# Mutational analysis of a minibinder against a Bacillaceae DinB family protein

The target is a DinB family protein from Bacillaceae, and the sequence used may represent a single domain. The site is a largely helical surface, bordered by loops, that mixes hydrophobic patches with polar and charged side chains.

Target sequence: MNGTDTVVLNIKEIRRRSIKVWQAIPDDKLDWKPDKEAMTCVEMVRHVLESEYYYHLAIKNLGSLKEFDSPFEKIPLQSIKDELEFAASYHQQFLDMITTFSEEDLTNIQ

Starting 68-residue minibinder: MSFLEFLFKSVKSKKDVDFAAGYFALLFFGAENEEMQDKILRKLKELNKKYNSPEAKFVIGILEEYRQ

Binder helix 2 initially runs across the site from target Tyr54 to target Arg17, flanked by binder helices 1 and 4. All structures and binding effects described here, however plausible, are computed rather than measured. Each design is compared with its parent, the best design up to that point.

## 1. Phe6Ile and Phe19Gly

Phe6Ile with Phe19Gly is predicted to weaken binding, and no reliable complex emerges. In the parent, binder Phe6 contacts target Ile59 and Ile109, while binder Phe19 sits among target His47, Glu50, Ser51, Tyr54, Tyr55 and Phe68. Glycine probably empties this pocket and loosens helix 2, although either mutation could contribute.

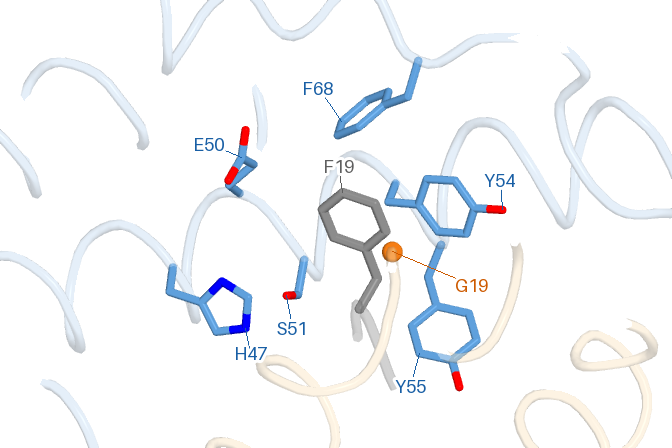
Phe19Gly, with the old side chain in gray, the new residue in orange, and target residues including His47, Tyr54 and Tyr55 in blue. In every panel, a dashed line is a polar contact in that particular model; only those that persist from model to model count as bonds in the text.

## 2. Leu63Phe and Glu65Gln

The helix 4 pair Leu63Phe and Glu65Gln scores below the parent. Binder Leu63 originally grazes target Met44, and binder Glu65 rests against target Trp32. The mutant cannot be placed with confidence, leaving the cause unresolved.

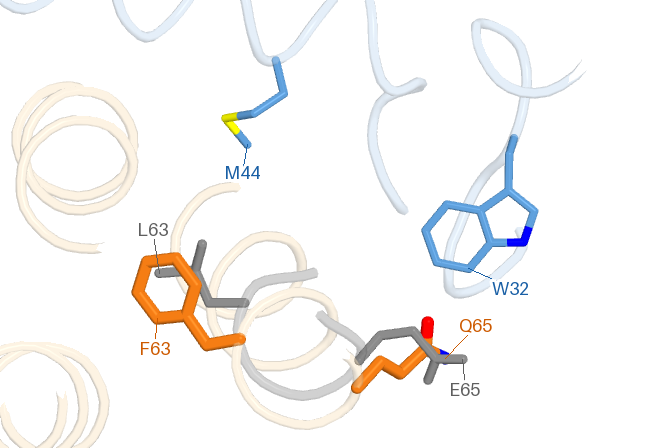
Leu63Phe and Glu65Gln with target Trp32 and Met44.

## 3. Gly22Glu and Glu55Val

Gly22Glu and Glu55Val together give a predicted loss, with an uncertain binding geometry. Binder Gly22 lies close to target His47, Val48 and Ser51, where glutamate may not fit. Valine also cannot reproduce the hydrogen bond from binder Glu55 to target His47.

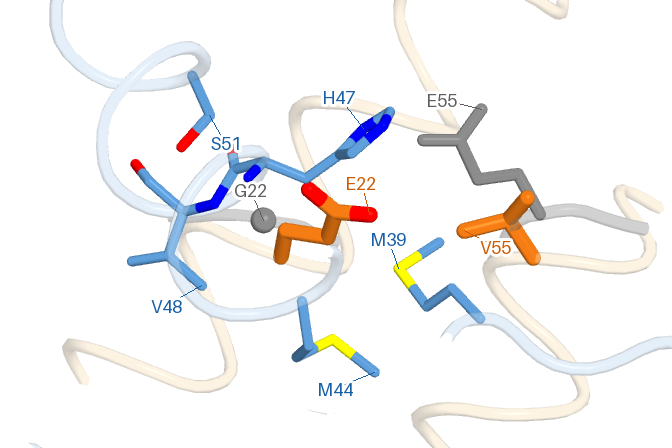
Gly22Glu and Glu55Val with target Met39, His47, Val48 and Ser51.

## 4. Gly30Ala

With Gly30Ala alone, predicted binding is reduced. In the parent, the backbone of binder Gly30, in helix 2, hydrogen-bonds to target Arg17 and Ser18. A methyl group might disturb this close approach, but there is no dependable mutant structure to check.

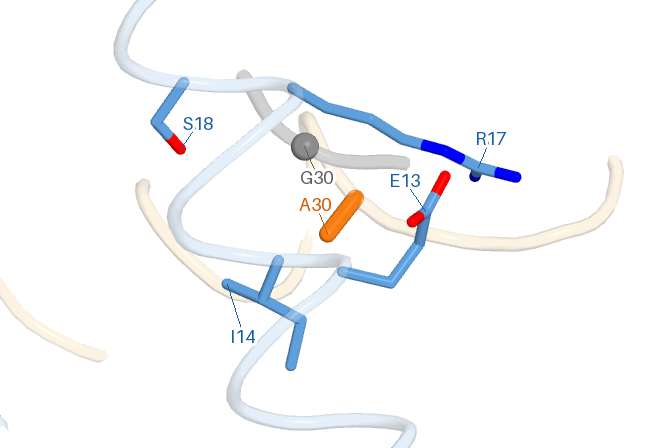
Gly30Ala with target Ile14, Arg17 and Ser18.

## 5. Lys15Arg

Lys15Arg, in helix 2, is predicted to strengthen binding. The lysine simply leans on target Tyr54. Arginine keeps that contact, reaches target Phe68, and hydrogen-bonds to target Tyr54 and the Leu65 backbone. Its flat guanidinium group, rich in donors, plausibly suits this mixture of rings and acceptors. This design becomes the parent.

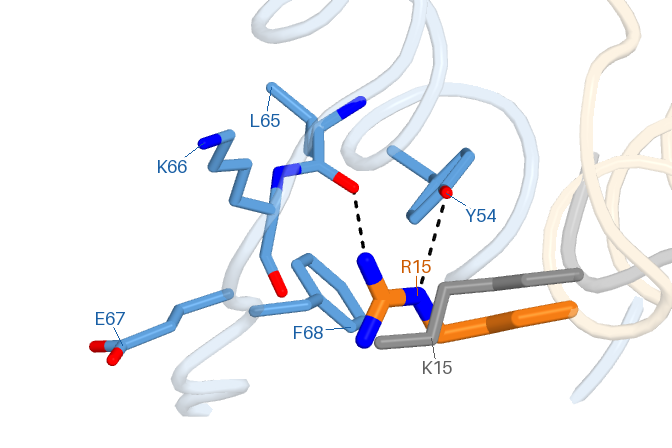
Lys15Arg with target Tyr54, Leu65 and Phe68.

## 6. Leu7Ile and Leu26Glu

Combining Leu7Ile with Leu26Glu produces a predicted gain. Binder residue 7 stays against target Tyr55. In helix 2, binder Glu26 gives up leucine's contact with target Trp22 but forms a salt bridge to target Arg15 and a side-chain hydrogen bond to target Ser18. These may outweigh repulsion from nearby target Glu52. The binder's N terminus also gains contact with target Asn108. Neither mutation is tested alone, and both are carried forward.

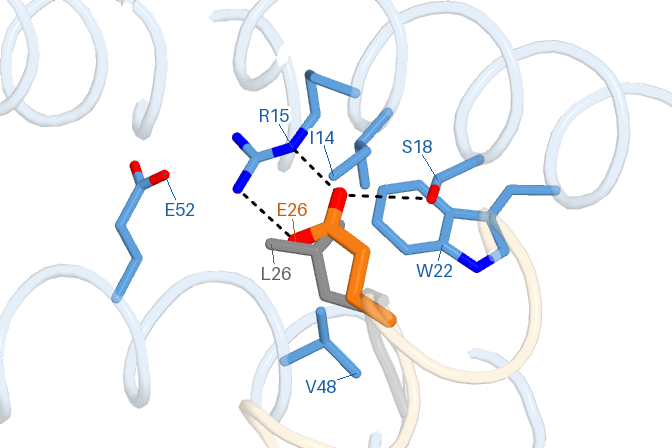
Leu26Glu with target Arg15, Ser18, Trp22 and Glu52.

## 7. Gly30Ala

Gly30Ala, applied to the updated parent, scores below it. Alanine keeps the backbone hydrogen bond to target Arg17 and adds contact with target Ile14, so local contacts do not explain the result. The cost may lie at the binder's N terminus, which loses backbone hydrogen bonds to target Asn108 and Ile109.

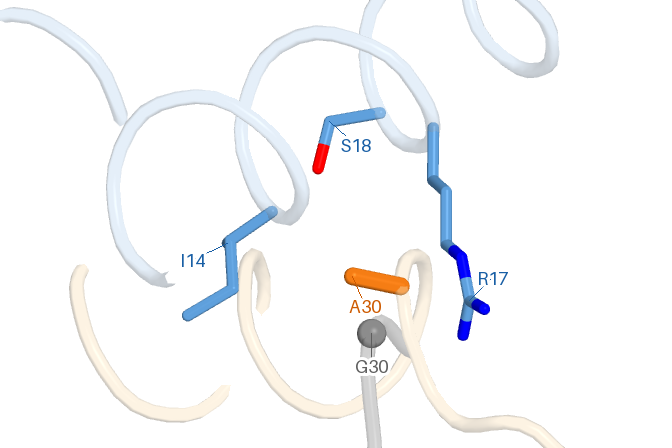
Gly30Ala alongside target Ile14, Arg17 and Ser18.

## 8. Arg15Ala and Val59Ile

Predicted binding is reduced by Arg15Ala with Val59Ile. Alanine only brushes target Tyr54, forfeiting arginine's hydrogen bonds and its contact with target Phe68. This is the likelier cause, although binder residue 59, in helix 4, also shifts from target Met44 to Met39.

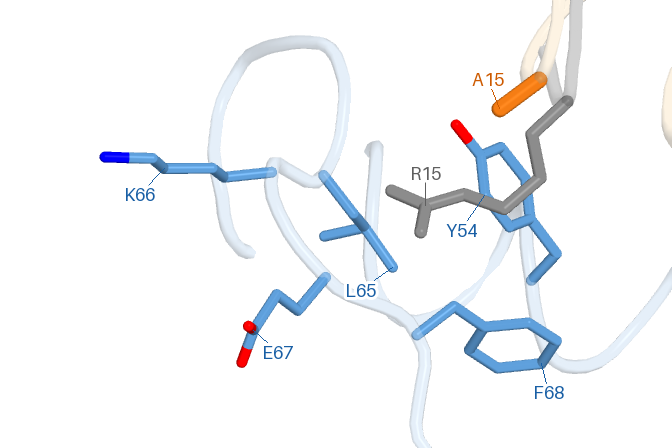
Arg15Ala with target Tyr54, Leu65 and Phe68.

## 9. Phe6Lys and Phe19Glu

Phe6Lys and Phe19Glu bring a large predicted loss, and the complex is no longer reliably modelled. In the parent, binder Phe6 covers target Ala58, Ile59 and Leu62, and binder Phe19 fills its largely aromatic pocket. Burying charges at either place is probably costly, and target Glu50 may repel the new glutamate.

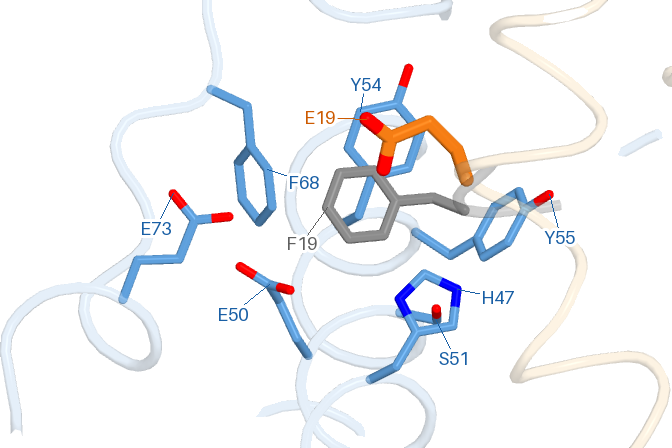
Phe19Glu with target Glu50, Tyr54, Tyr55 and Phe68.

## 10. Phe3Tyr and Ala25Phe

The design carrying Phe3Tyr and Ala25Phe is predicted to bind more tightly. In helix 1, binder residue 3 keeps target Ile59 but exchanges target Phe94 and Ile109 for Val7, Ile98 and Leu106. In helix 2, binder Phe25 lies against target Met44 and Val48, a patch that alanine scarcely reaches. Better hydrophobic coverage at either position could explain the gain, and both mutations are retained.

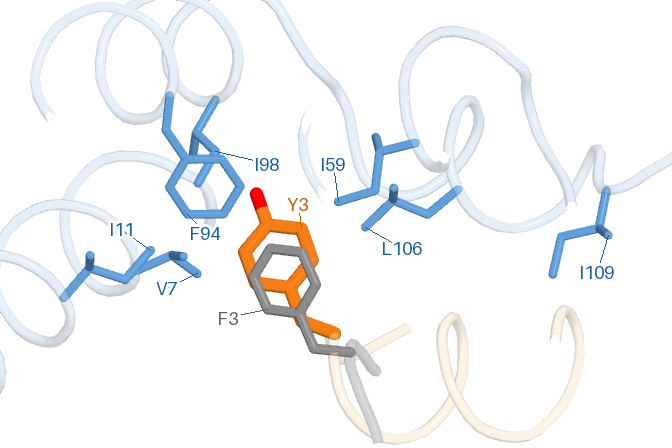
Phe3Tyr with target Val7, Ile59, Ile98 and Leu106.

## 11. Phe6Tyr and Gly22Val

Phe6Tyr with Gly22Val scores far below the parent. Binder residue 6 keeps target Ile59 but loses target Ala58, Leu62 and Ile109, perhaps because a hydroxyl is poorly accommodated there. Binder Val22 presses against target His47, Val48 and Ser51, while binder Asp18 loses its backbone hydrogen bond with that histidine. The added bulk may therefore wedge the surfaces apart.

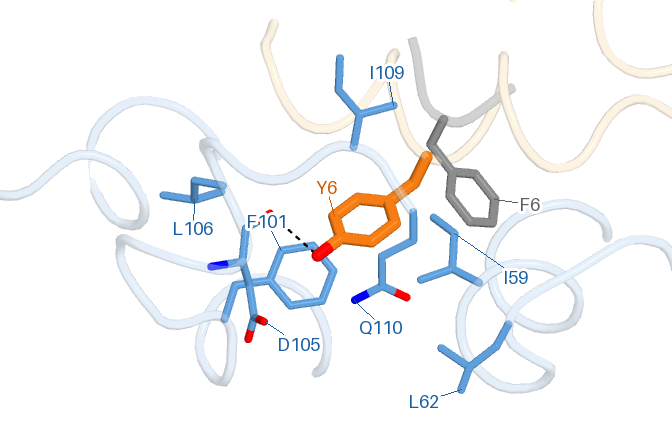
Phe6Tyr with target Ile59, Leu62 and Ile109.

## 12. Phe25Ala and Glu26Ile

Phe25Ala and Glu26Ile are predicted to weaken binding greatly. Alanine no longer covers target Met44 and Val48. Isoleucine touches only target Val48, without the salt bridge to target Arg15 or the hydrogen bond to target Ser18. Both losses plausibly matter.

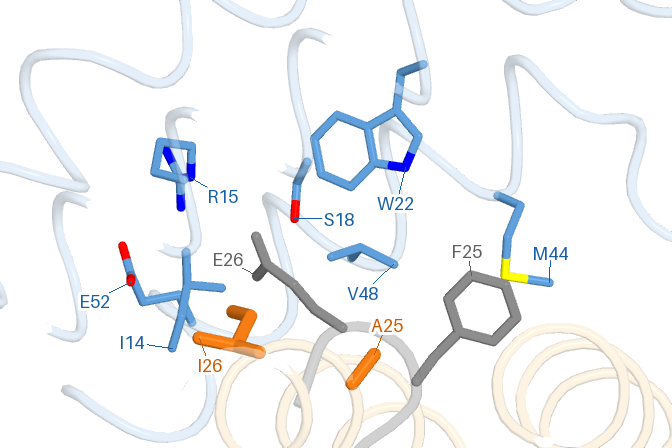
Phe25Ala and Glu26Ile with target Arg15, Ser18, Met44 and Val48.

## 13. Ser13Asn and Gly30Ala

With Ser13Asn and Gly30Ala, predicted binding is improved. Binder residue 13, in a loop, skims target Ser64 before and after, while binder Ala30 settles against target Ile14. Elsewhere, binder Tyr3 gains target Phe101, and binder Glu55 regains target Met39.

Unlike the parents of designs 4 and 7, this one has no backbone hydrogen bond between Gly30 and the target, so a methyl group may now be easier to accommodate. Ser13Asn could also be responsible. Both mutations pass into the parent.

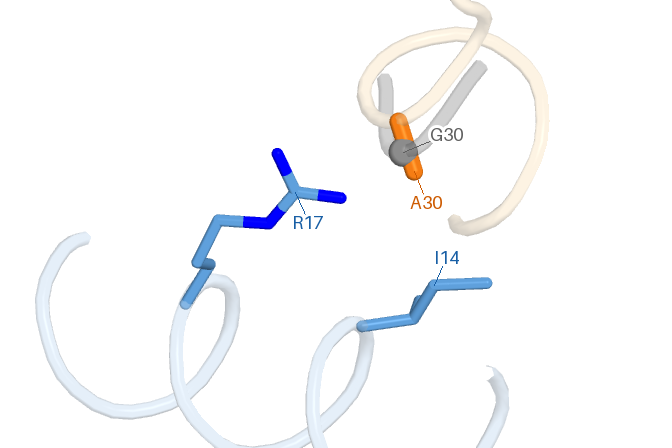
Gly30Ala with target Ile14 and Arg17.

## 14. Tyr3Phe and Phe6Glu

Pairing Tyr3Phe with Phe6Glu gives a large predicted loss. Binder residue 3 returns to target Ile109, leaving target Ile98, Phe101 and Leu106. Binder Glu6 abandons phenylalanine's whole hydrophobic patch and only grazes target Asn108, consistent with a charge avoiding burial.

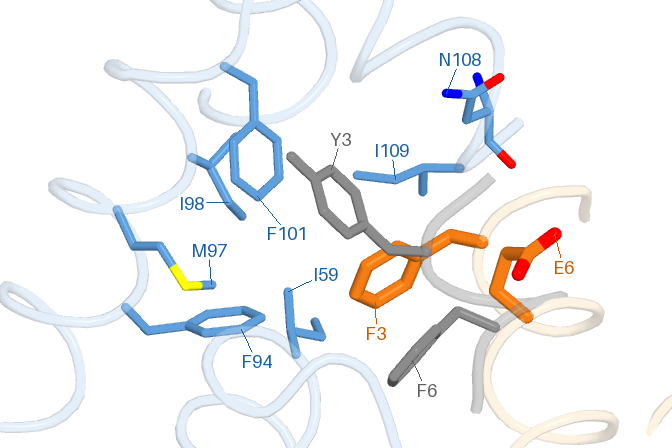
Tyr3Phe and Phe6Glu with target Ile59, Ile98, Phe101 and Ile109.

## 15. Phe19Tyr and Phe58Glu

The design with Phe19Tyr and Phe58Glu is predicted to bind much more weakly. Local contacts do not account for this: both residues keep their partners, binder Tyr19 adds a hydrogen bond to target Glu50, and binder Glu58 adds one to the target Met39 backbone. These bonds may not repay the cost of stripping water from polar groups. Binder Tyr23 and Leu27 also lose contacts.

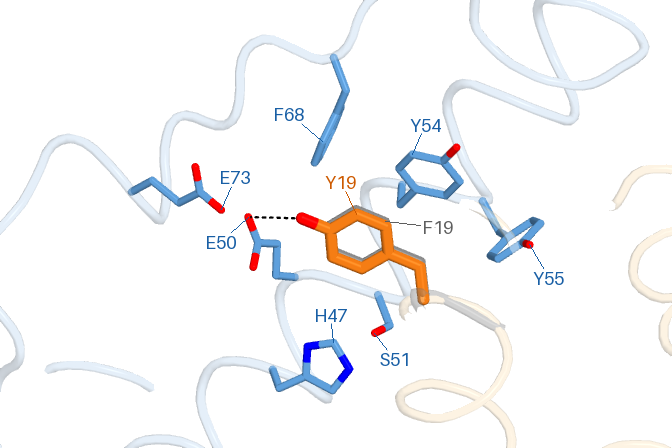
Phe19Tyr with target His47, Glu50, Tyr54 and Phe68.

## 16. Ile7Leu and Ala30Leu

Ile7Leu with Ala30Leu scores far below the parent. Binder residue 7 still meets target Tyr55, and binder Leu30 reaches target Asn10 as well as Ile14. However, binder Tyr3 loses target Phe101 and binder Phe6 loses target Ala58. Bulk at position 30 may displace the binder, though the helix 1 mutation could also contribute.

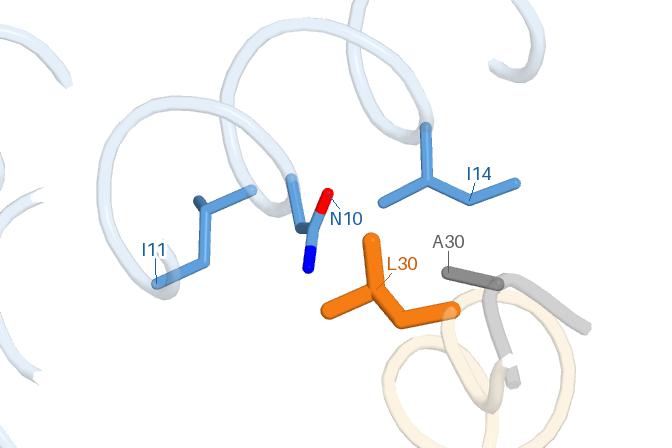
Ala30Leu with target Asn10, Ile11 and Ile14, with the old binder superimposed on the new pose.

## 17. Phe6Asn and Arg15Lys

Phe6Asn and Arg15Lys sharply reduce predicted binding. The small, polar asparagine retains only target Ile109, and neighboring binder Tyr3 loses target Ile59 and Ile98. Lysine here preserves the hydrogen bonds to target Tyr54 and Leu65 but misses target Phe68. The contacts suggest that helix 1 suffers more.

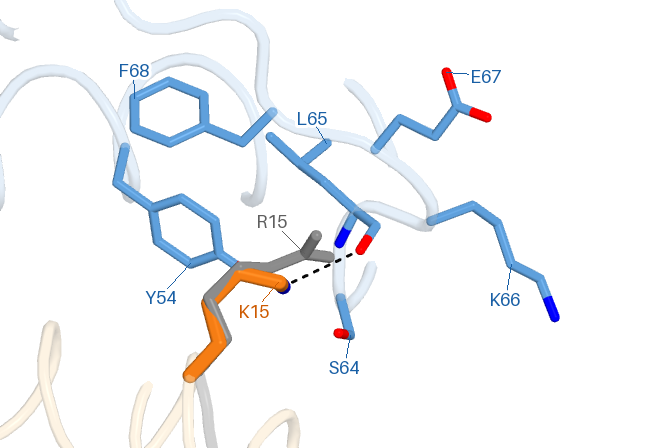
Arg15Lys with target Tyr54, Leu65 and Phe68.

## 18. Lys9Pro and Ser10Ala

For Lys9Pro with Ser10Ala, the predicted loss is large. Both original residues are marginal to the interface, whereas proline contacts target Tyr55 and alanine contacts target Gly63. Proline lacks a backbone amide hydrogen and probably distorts helix 1, which would explain why binder Tyr3 loses target Ile59, Ile98 and Phe101.

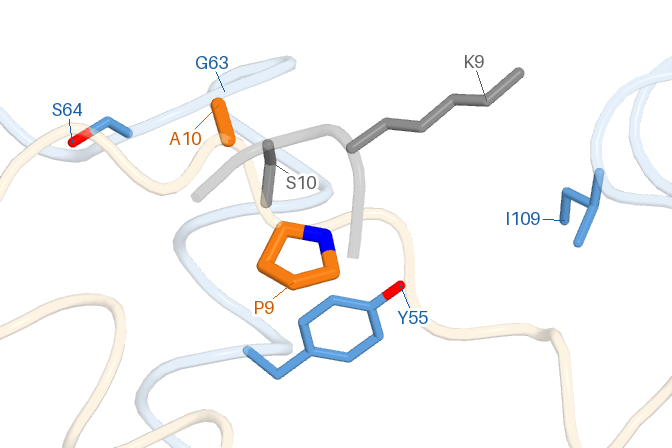
Lys9Pro and Ser10Ala with target Tyr55, Gly63, Ser64 and Ile109.

## 19. Arg15Ser and Glu26Gln

Arg15Ser and Glu26Gln are predicted to weaken binding severely, and the binder's placement becomes uncertain. Serine is probably too short to span target Tyr54, Leu65 and Phe68. Glutamine resembles glutamate in size but cannot form the salt bridge to target Arg15.

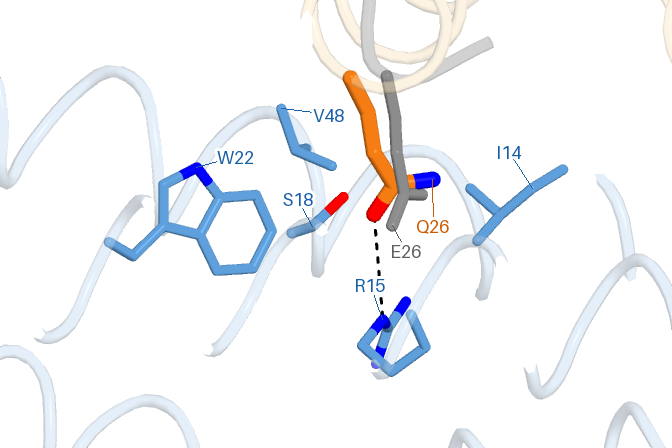
Glu26Gln with target Ile14, Arg15 and Ser18.

## Final design and interface preferences

Design 13 is the best overall and scores far above the starting binder. It carries Phe3Tyr, Leu7Ile, Ser13Asn, Lys15Arg, Ala25Phe, Leu26Glu and Gly30Ala, and its interface is predicted with confidence.

Final sequence: MSYLEFIFKSVKNKRDVDFAAGYFFELFFAAENEEMQDKILRKLKELNKKYNSPEAKFVIGILEEYRQ

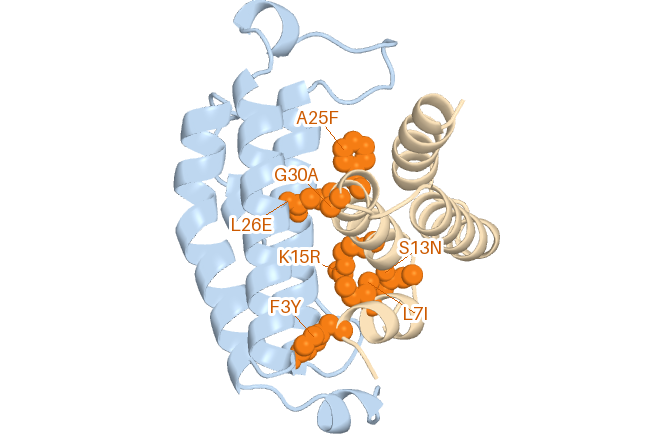
The final complex, with the target in pale blue, the binder in pale orange, and side chains that differ from the start as orange spheres.

The predictions favor a binder whose helix 2 combines hydrophobic anchors with specific polar contacts. Binder Phe19 fills the pocket around target Tyr54 and Tyr55, and binder Phe25 covers target Met44 and Val48. Binder Arg15, the only gain isolated by a single mutation, engages target Tyr54, Leu65 and Phe68, while binder Glu26 pairs with target Arg15. On helix 1, the aromatic rings of binder Tyr3 and Phe6 cover the patch around target Ile59 and Leu106. Binder position 30 appears to need a small residue, with the choice between glycine and alanine depending on context.

Although the evidence comes mostly from paired mutations, the predictions argue against replacing binder Phe6 or Phe19, even with tyrosine. They also disfavor a short side chain at binder position 15, bulk at 22, loss of the negative charge at 26, glutamate at 58, and proline within helix 1.